Side-chain edits in a minibinder against an AIG2-like protein

The target was a gamma-glutamylcyclotransferase AIG2-like domain-containing protein from Onygenales.

Target sequence, which may be one domain of the protein: MENKVGYPRDYQRALNNVLSERRLEELLKGSTPVFLLGPLMLPRMLKSVTDAEPDFDIAANMTQASLLDYKLWIFEGADLPIVMPSKELGQSVDGVLVFALTSDQRNWLYQFEAESYKELAHVQVEICLRDGNLRNIDAATFVWKGEMDGIVAASSKSWKVDAFLESEWYKNAGRRYHSH

Starting binder sequence: MKTTATALYFSPIEEPREVEVEVDVEDNGDDTYTVTVTYEGEDYTFEIKGDELDEVYKVHAPGALLFVEIERPQ

Modelled complex:
Amino acid sequence: MENKVGYPRDYQRALNNVLSERRLEELLKGSTPVFLLGPLMLPRMLKSVTDAEPDFDIAANMTQASLLDYKLWIFEGADLPIVMPSKELGQSVDGVLVFALTSDQRNWLYQFEAESYKELAHVQVEICLRDGNLRNIDAATFVWKGEMDGIVAASSKSWKVDAFLESEWYKNAGRRYHSH
Amino acid sequence: MKTTATALYFSPIEEPREVEVEVDVEDNGDDTYTVTVTYEGEDYTFEIKGDELDEVYKVHAPGALLFVEIERPQ
């Protein structure tokens, strides 16, 4: 995935967080990691949705990943990404893998993502470790199960954060909030 | 004090938009306020301090986040 100088520093940290084997093993002791796509790849957004403390360095628990055997689709009107399984060989989707979410953080994330037309799925994601070795990791992600109206295949494996960074949603995500 | 307010609605599957909510701010008498936000028949209740009034608050609704300004009652 592309990493630009103008991106938020916490997002740059997440994208540049190349894990050692030892760090990966430590992170895997926690809960099942979650593959993230779209706005939730941004640490600010993930903290907002999971109700994490504002000063928590969630990016330290995030790394670039490739979702195997899935294809990227886009809502035309909203420019929001979804994934569905692909039978075509070599199809993958670029995103971010997050480790060590607490039970409460996972519950908020699931409430946000899985309420309507998405379902939780067990998937394989690939990461590149610091030594250059590739590792396949068992993870969870949210898979589109709804209607296809207004959804088109993406021309790329990656969804770009650039337009979202200018949105009112991103601007409001860092504000004080109270959870339900 | 009950008012109608505009909230920003954010969902993983649709464009951000504005929605109407009901906001009830009750003065507890100890510089805390009990806030109830009502959206589509569901109540979301939380407590804030007086110096935290007139700020934008995040409310977790099923499948969405709502961002609403909680104004000081008159």

All structures and changes in binding described here were predicted by computation, and none was measured.

The first round made the binder edit Y57H, which ranked higher than the starting design. In the binder's fifth strand, Y57 had rested against target H178. Histidine kept that contact and also packed against and hydrogen-bonded to target H180. New hydrogen bonds appeared nearby, from binder E55 to target H178, binder K58 to target S179, and the backbone of binder A61 to target Q111, while binder E15 lost contact with target G77. The smaller ring probably let the strand settle more closely against the target's C-terminal residues. Y57H was carried forward as the working design.

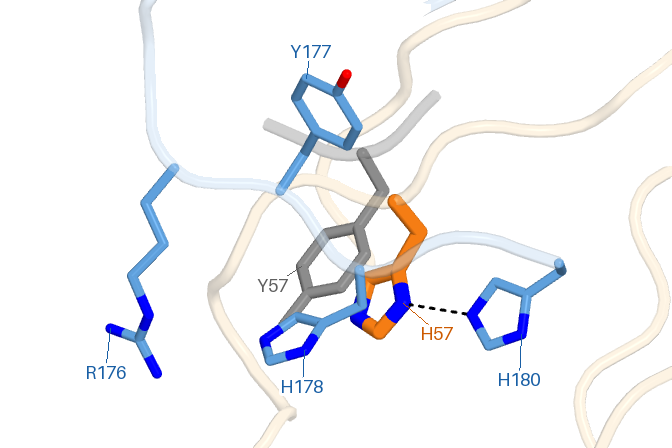
Y57H beside target R176, Y177, H178 and H180, with the old side chain in gray, the new one in orange and target residues in blue. Each close-up shows one of several predicted models, with close polar atoms joined by dashes; the text goes by what most predictions agree on, which may be fewer bonds.

With P12I, predicted binding was weaker than for the working design. Isoleucine lay against target F112 and E113, as this loop proline had. Binder I13 gained a contact with target Y117, but the hydrogen bond between binder A61 and target Q111 disappeared. Proline restricts the backbone, so it may have held the loop in a shape that isoleucine supported less well.

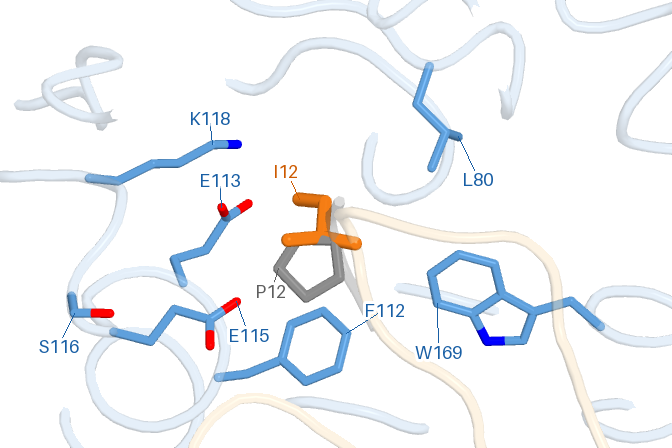
P12I near target F112, E113 and W169.

G63E was predicted to be harmful. Glycine in this binder loop had formed a backbone-to-backbone hydrogen bond with target Q111. Glutamate retained it, touched target A114 and hydrogen-bonded to target S116. However, binder I13 parted from target W144 and binder P62 from target E115, which suggests that accommodating the side chain cost more than its new contacts returned.

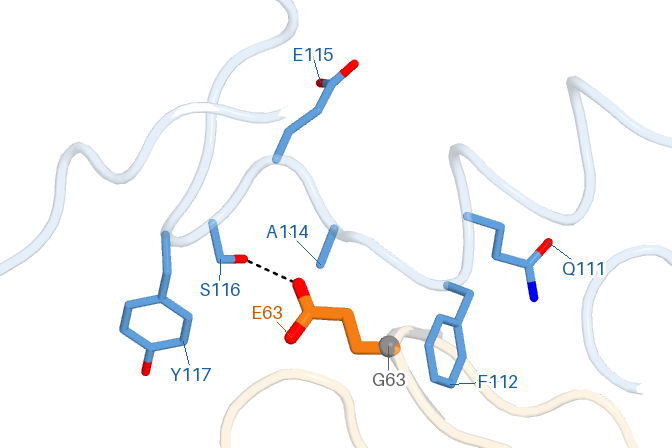
G63E with target Q111, A114, E115 and S116.

The next edit, A61I, ranked far lower. Alanine, in the fifth strand, had hydrogen-bonded to target Q111 through its backbone. The variant could not be placed reliably on the target, so its contacts are unknown. A bulky, branched side chain may not have fitted where the main chain approached the target so closely.

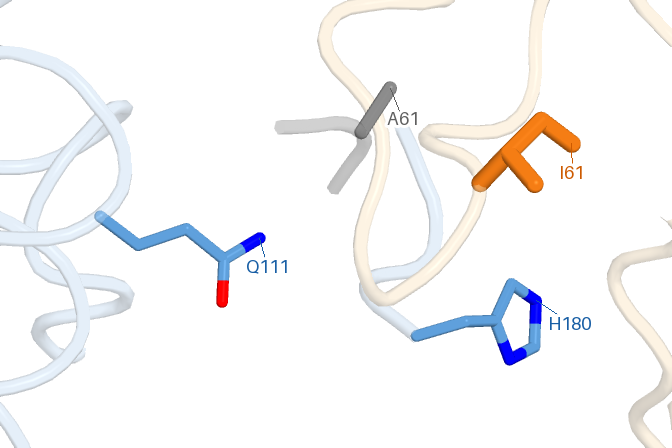
A61I overlaid on the earlier design's pose, with target Q111 and H180.

The modelled interface deteriorated sharply with F46R. Phenylalanine in the binder's fourth strand had packed against target H180, whereas arginine found no lasting partner on the target. The hydrogen bonds from binder E55, K58 and A61 to target H178, S179 and Q111, respectively, were also lost. The aromatic ring may have supported target H180 and the neighbouring strand contacts in a way that a flexible, charged chain could not.

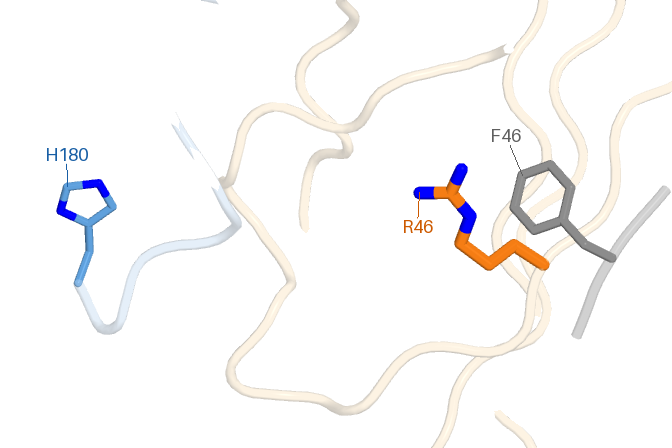
F46R beside target H180.

I13G made the design much less likely to bind, by the model. From its loop, isoleucine had reached target F75, S116 and W144. Glycine only grazed F75, and binder A61 lost its hydrogen bond to target Q111. The likely cause was the removal of a nonpolar side chain that had covered the target's aromatic rings.

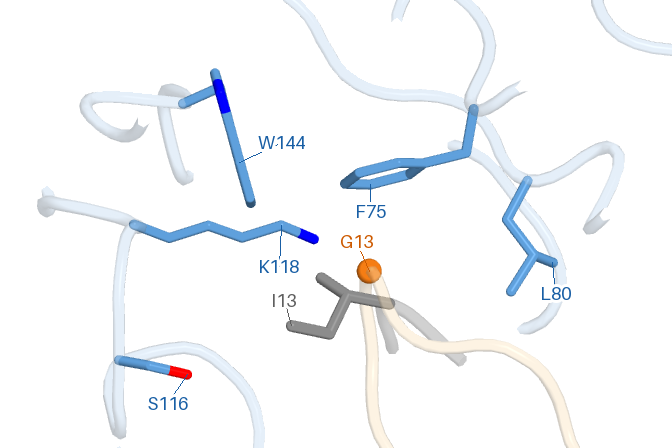
I13G among target F75, L80, S116 and W144.

L65V ranked lower than the working design. Leucine in the sixth strand had spanned target S48, V49 and F112, while valine reached only F112. New contacts from binder E15 to target G77 and from binder H60 to target V49 did not compensate. The extra length of leucine appeared useful for bridging these helical parts of the target.

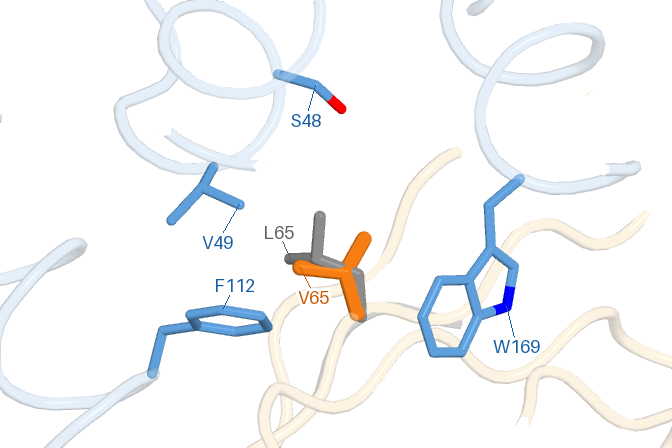
L65V with target S48, V49, F112 and W169.

Predicted binding was far weaker after A64S. This alanine in the sixth strand had only brushed target F112, and the serine variant yielded no dependable model of the complex. So slight a contact does not explain so large an effect. The added hydroxyl might have disturbed the binder's own local structure.

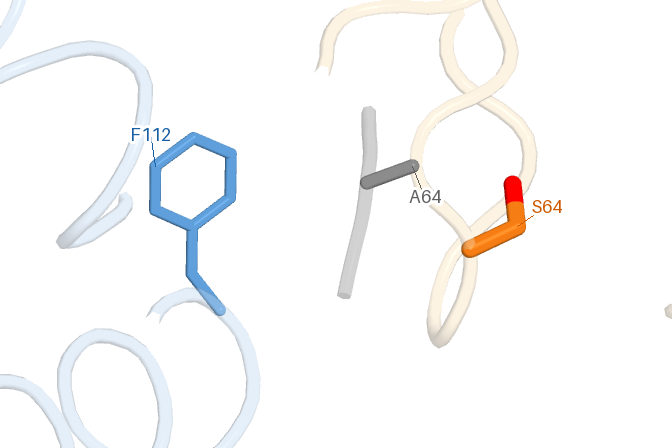
A64S overlaid on the earlier design's pose, next to target F112.

F10W was predicted to be harmless, ranking about level with the working design. In that design, F10 of the binder's first strand sat in a hydrophobic patch formed by target P39, M45, F112, F164 and W169. Tryptophan kept M45 and F112 and reached target V49, but gave up the others. It seemed to exchange one nonpolar fit for a comparable one, and phenylalanine was retained.

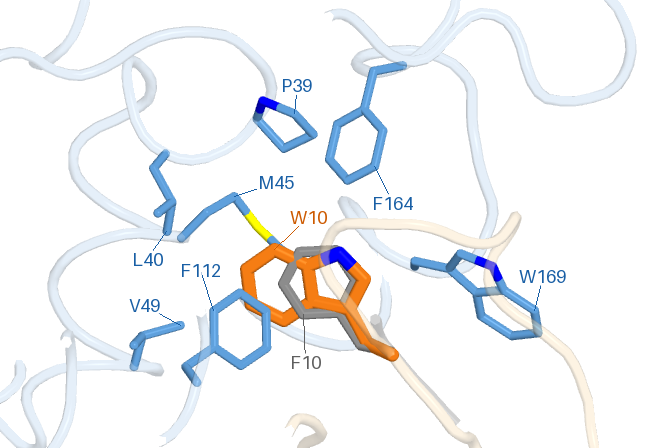
F10W among target P39, M45, V49, F112, F164 and W169.

With H60N the modelled interface deteriorated. Histidine in the fifth strand had leaned on target W108. Asparagine did so too and added a hydrogen bond to the backbone of target V49, while binder K58 lost its hydrogen bond to target S179. A small amide may be a poorer partner for tryptophan than a flat histidine ring.

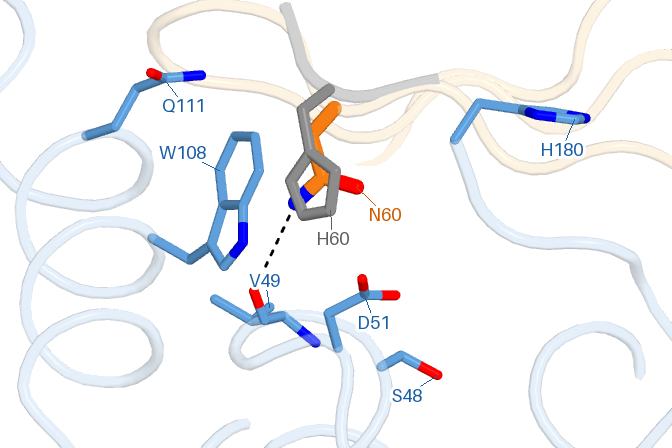
H60N near target V49, D51, W108 and H180.

K58M left predicted binding essentially unchanged. Lysine in the fifth strand had formed a salt bridge with target D51 and hydrogen bonds to target S179 and the backbone of target S48. Methionine lost these but packed against target S48 and Y177 and kept the backbone pairing with target H178 and H180. Binder H60 meanwhile gained hydrogen bonds to the backbones of target S48, V49 and H180, which may have offset the loss. The charge thus appeared dispensable, although the edit was not adopted.

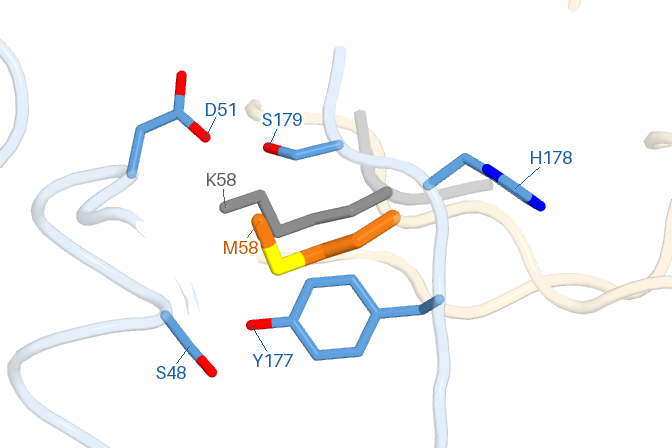
K58M with target S48, D51, Y177, H178 and S179.

F10Y ranked about the same as the working design. Of the hydrophobic patch that phenylalanine had contacted, tyrosine kept only target M45 and F164, and binder I13 also lost contact with target W144. The contacts do not explain why this carried no clear penalty, but together with F10W the result suggested that the site accepts different aromatic rings. The binder again kept F10.

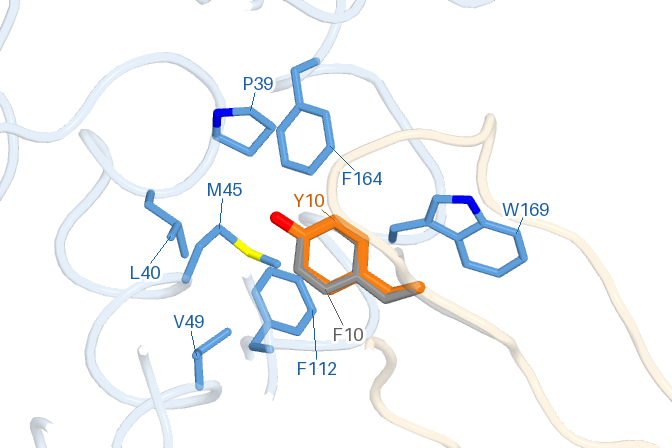
F10Y among target P39, M45, F112, F164 and W169.

By the model, E55N made the design less likely to bind. Glutamate in the fifth strand had formed a salt bridge with target R176 and a hydrogen bond to target H178. The shorter, neutral asparagine merely touched H178, and the contacts of binder I13 with target W144 and binder P62 with target E115 lapsed. The loss of both charge and reach was a plausible cause.

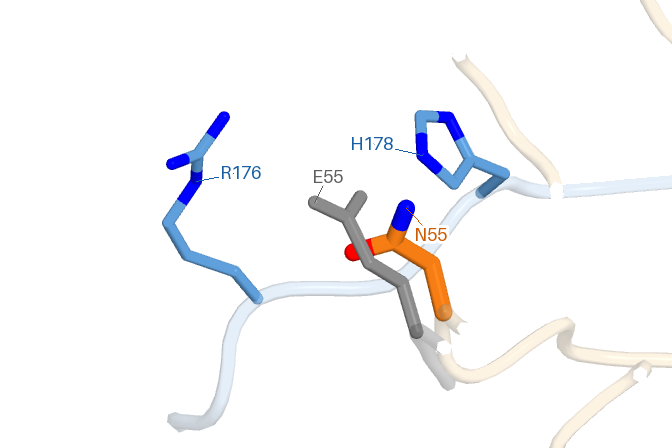
E55N beside target R176 and H178.

K58R was predicted to be very harmful. Arginine reproduced most of the lysine contacts, including the salt bridge with target D51 and the backbone pairing, but not the hydrogen bond to target S179. Binder A61 lost its bond to target Q111, while binder H60 gained one to the backbone of target V49. Since methionine had also given up the S179 bond without penalty, that loss alone is an unlikely explanation. The broad guanidinium group may have shifted the strand, though the contacts do not fully account for the size of the drop.

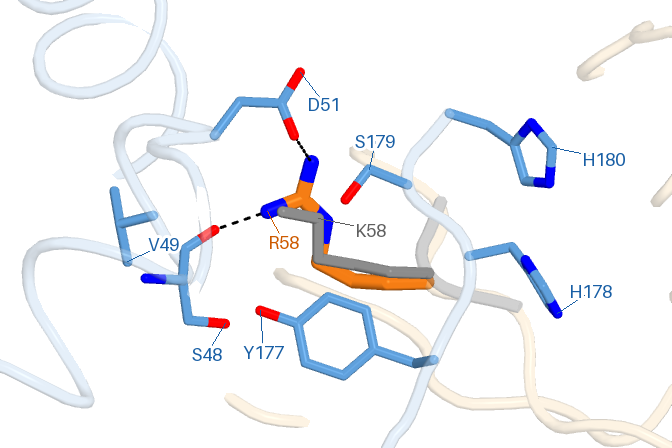
K58R with target S48, D51, Y177, H178, S179 and H180.

E55Y weakened predicted binding. Tyrosine rested against target H178, but made neither glutamate's hydrogen bond to that residue nor its salt bridge with target R176. A new hydrogen bond from binder E52 to target H178 was not enough to compensate. As with asparagine, packing alone seemed a poor substitute for the interactions of a carboxylate.

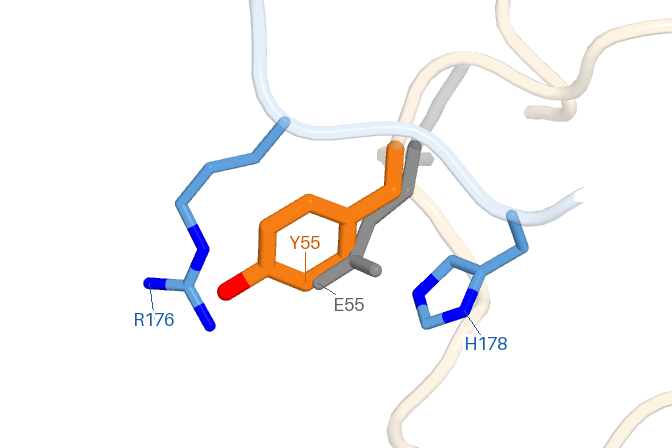
E55Y beside target R176 and H178.

The round that introduced H57T produced a lower-ranking design. Threonine still touched target H180, but lacked the histidine's hydrogen bond to it and its contact with target H178. Binder I48, E52 and H60 all gained interactions with target H180 without restoring the rank. Histidine had now outranked both tyrosine and threonine, perhaps because it alone engaged both target histidines.

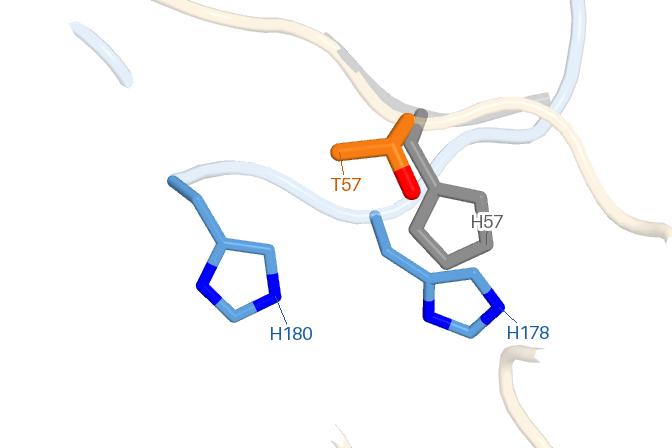
H57T with target H178 and H180.

With V56L the modelled interface improved. Valine in the fifth strand had packed against target Y177 and paired its backbone with that of target H178. Leucine preserved both interactions and extended to target R175. Binder E69 also formed a salt bridge with R175, and binder H60 gained a backbone-to-backbone hydrogen bond with target H180. The longer side chain may have steadied the arginine by packing along its aliphatic portion. The working design became Y57H+V56L.

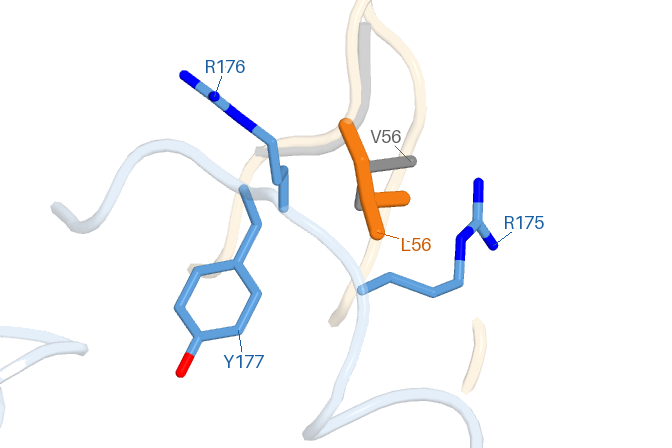
V56L near target R175, R176 and Y177.

G63V ranked lower than this new working design. Valine kept the loop's backbone hydrogen bond with target Q111 and added a contact with target E115, while binder K58 gained packing against target S48. These gains do not explain the decline. Because glutamate had also been unfavorable here, the loop may depend on a backbone conformation that glycine adopts most easily.

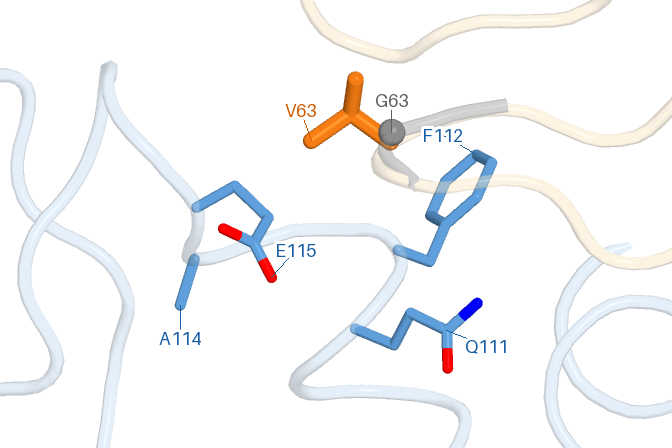
G63V with target Q111, F112, A114 and E115.

The best design overall was Y57H+V56L, which ranked far higher than the start and had a confidently predicted interface.

Final binder sequence: MKTTATALYFSPIEEPREVEVEVDVEDNGDDTYTVTVTYEGEDYTFEIKGDELDELHKVHAPGALLFVEIERPQ

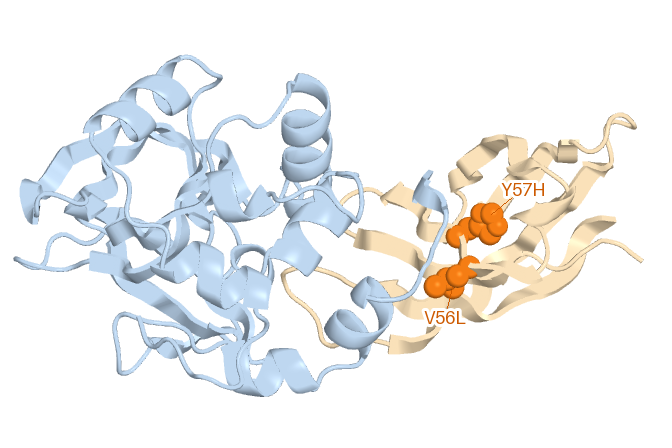
The whole final complex, with the target in pale blue, the binder in pale orange and the side chains changed by Y57H+V56L as orange spheres.

Taken together, the predictions favored a binder whose fifth strand paired, backbone to backbone, with target H178 and H180. Along that binder strand they favored glutamate at 55 for polar contacts, leucine at 56 against target R175 and Y177, histidine at 57 against target H178 and H180, and histidine at 60 against target W108. Binder position 58 accepted the slender chain of either lysine or methionine. Around the strand, the preferred contacts were nonpolar, with binder F46 on target H180, binder I13 on target F75 and W144, binder L65 across target V49 and F112, and any of the tested aromatic rings at binder position 10.

The predictions argued against arginine at binder positions 46 and 58, against shortening binder I13 or L65, and against replacing the carboxylate of binder E55. They also favored leaving binder P12, A61, G63 and A64 in place. Every edit tried at these compact residues in and beside the loops weakened predicted binding, even where it added contacts with the target.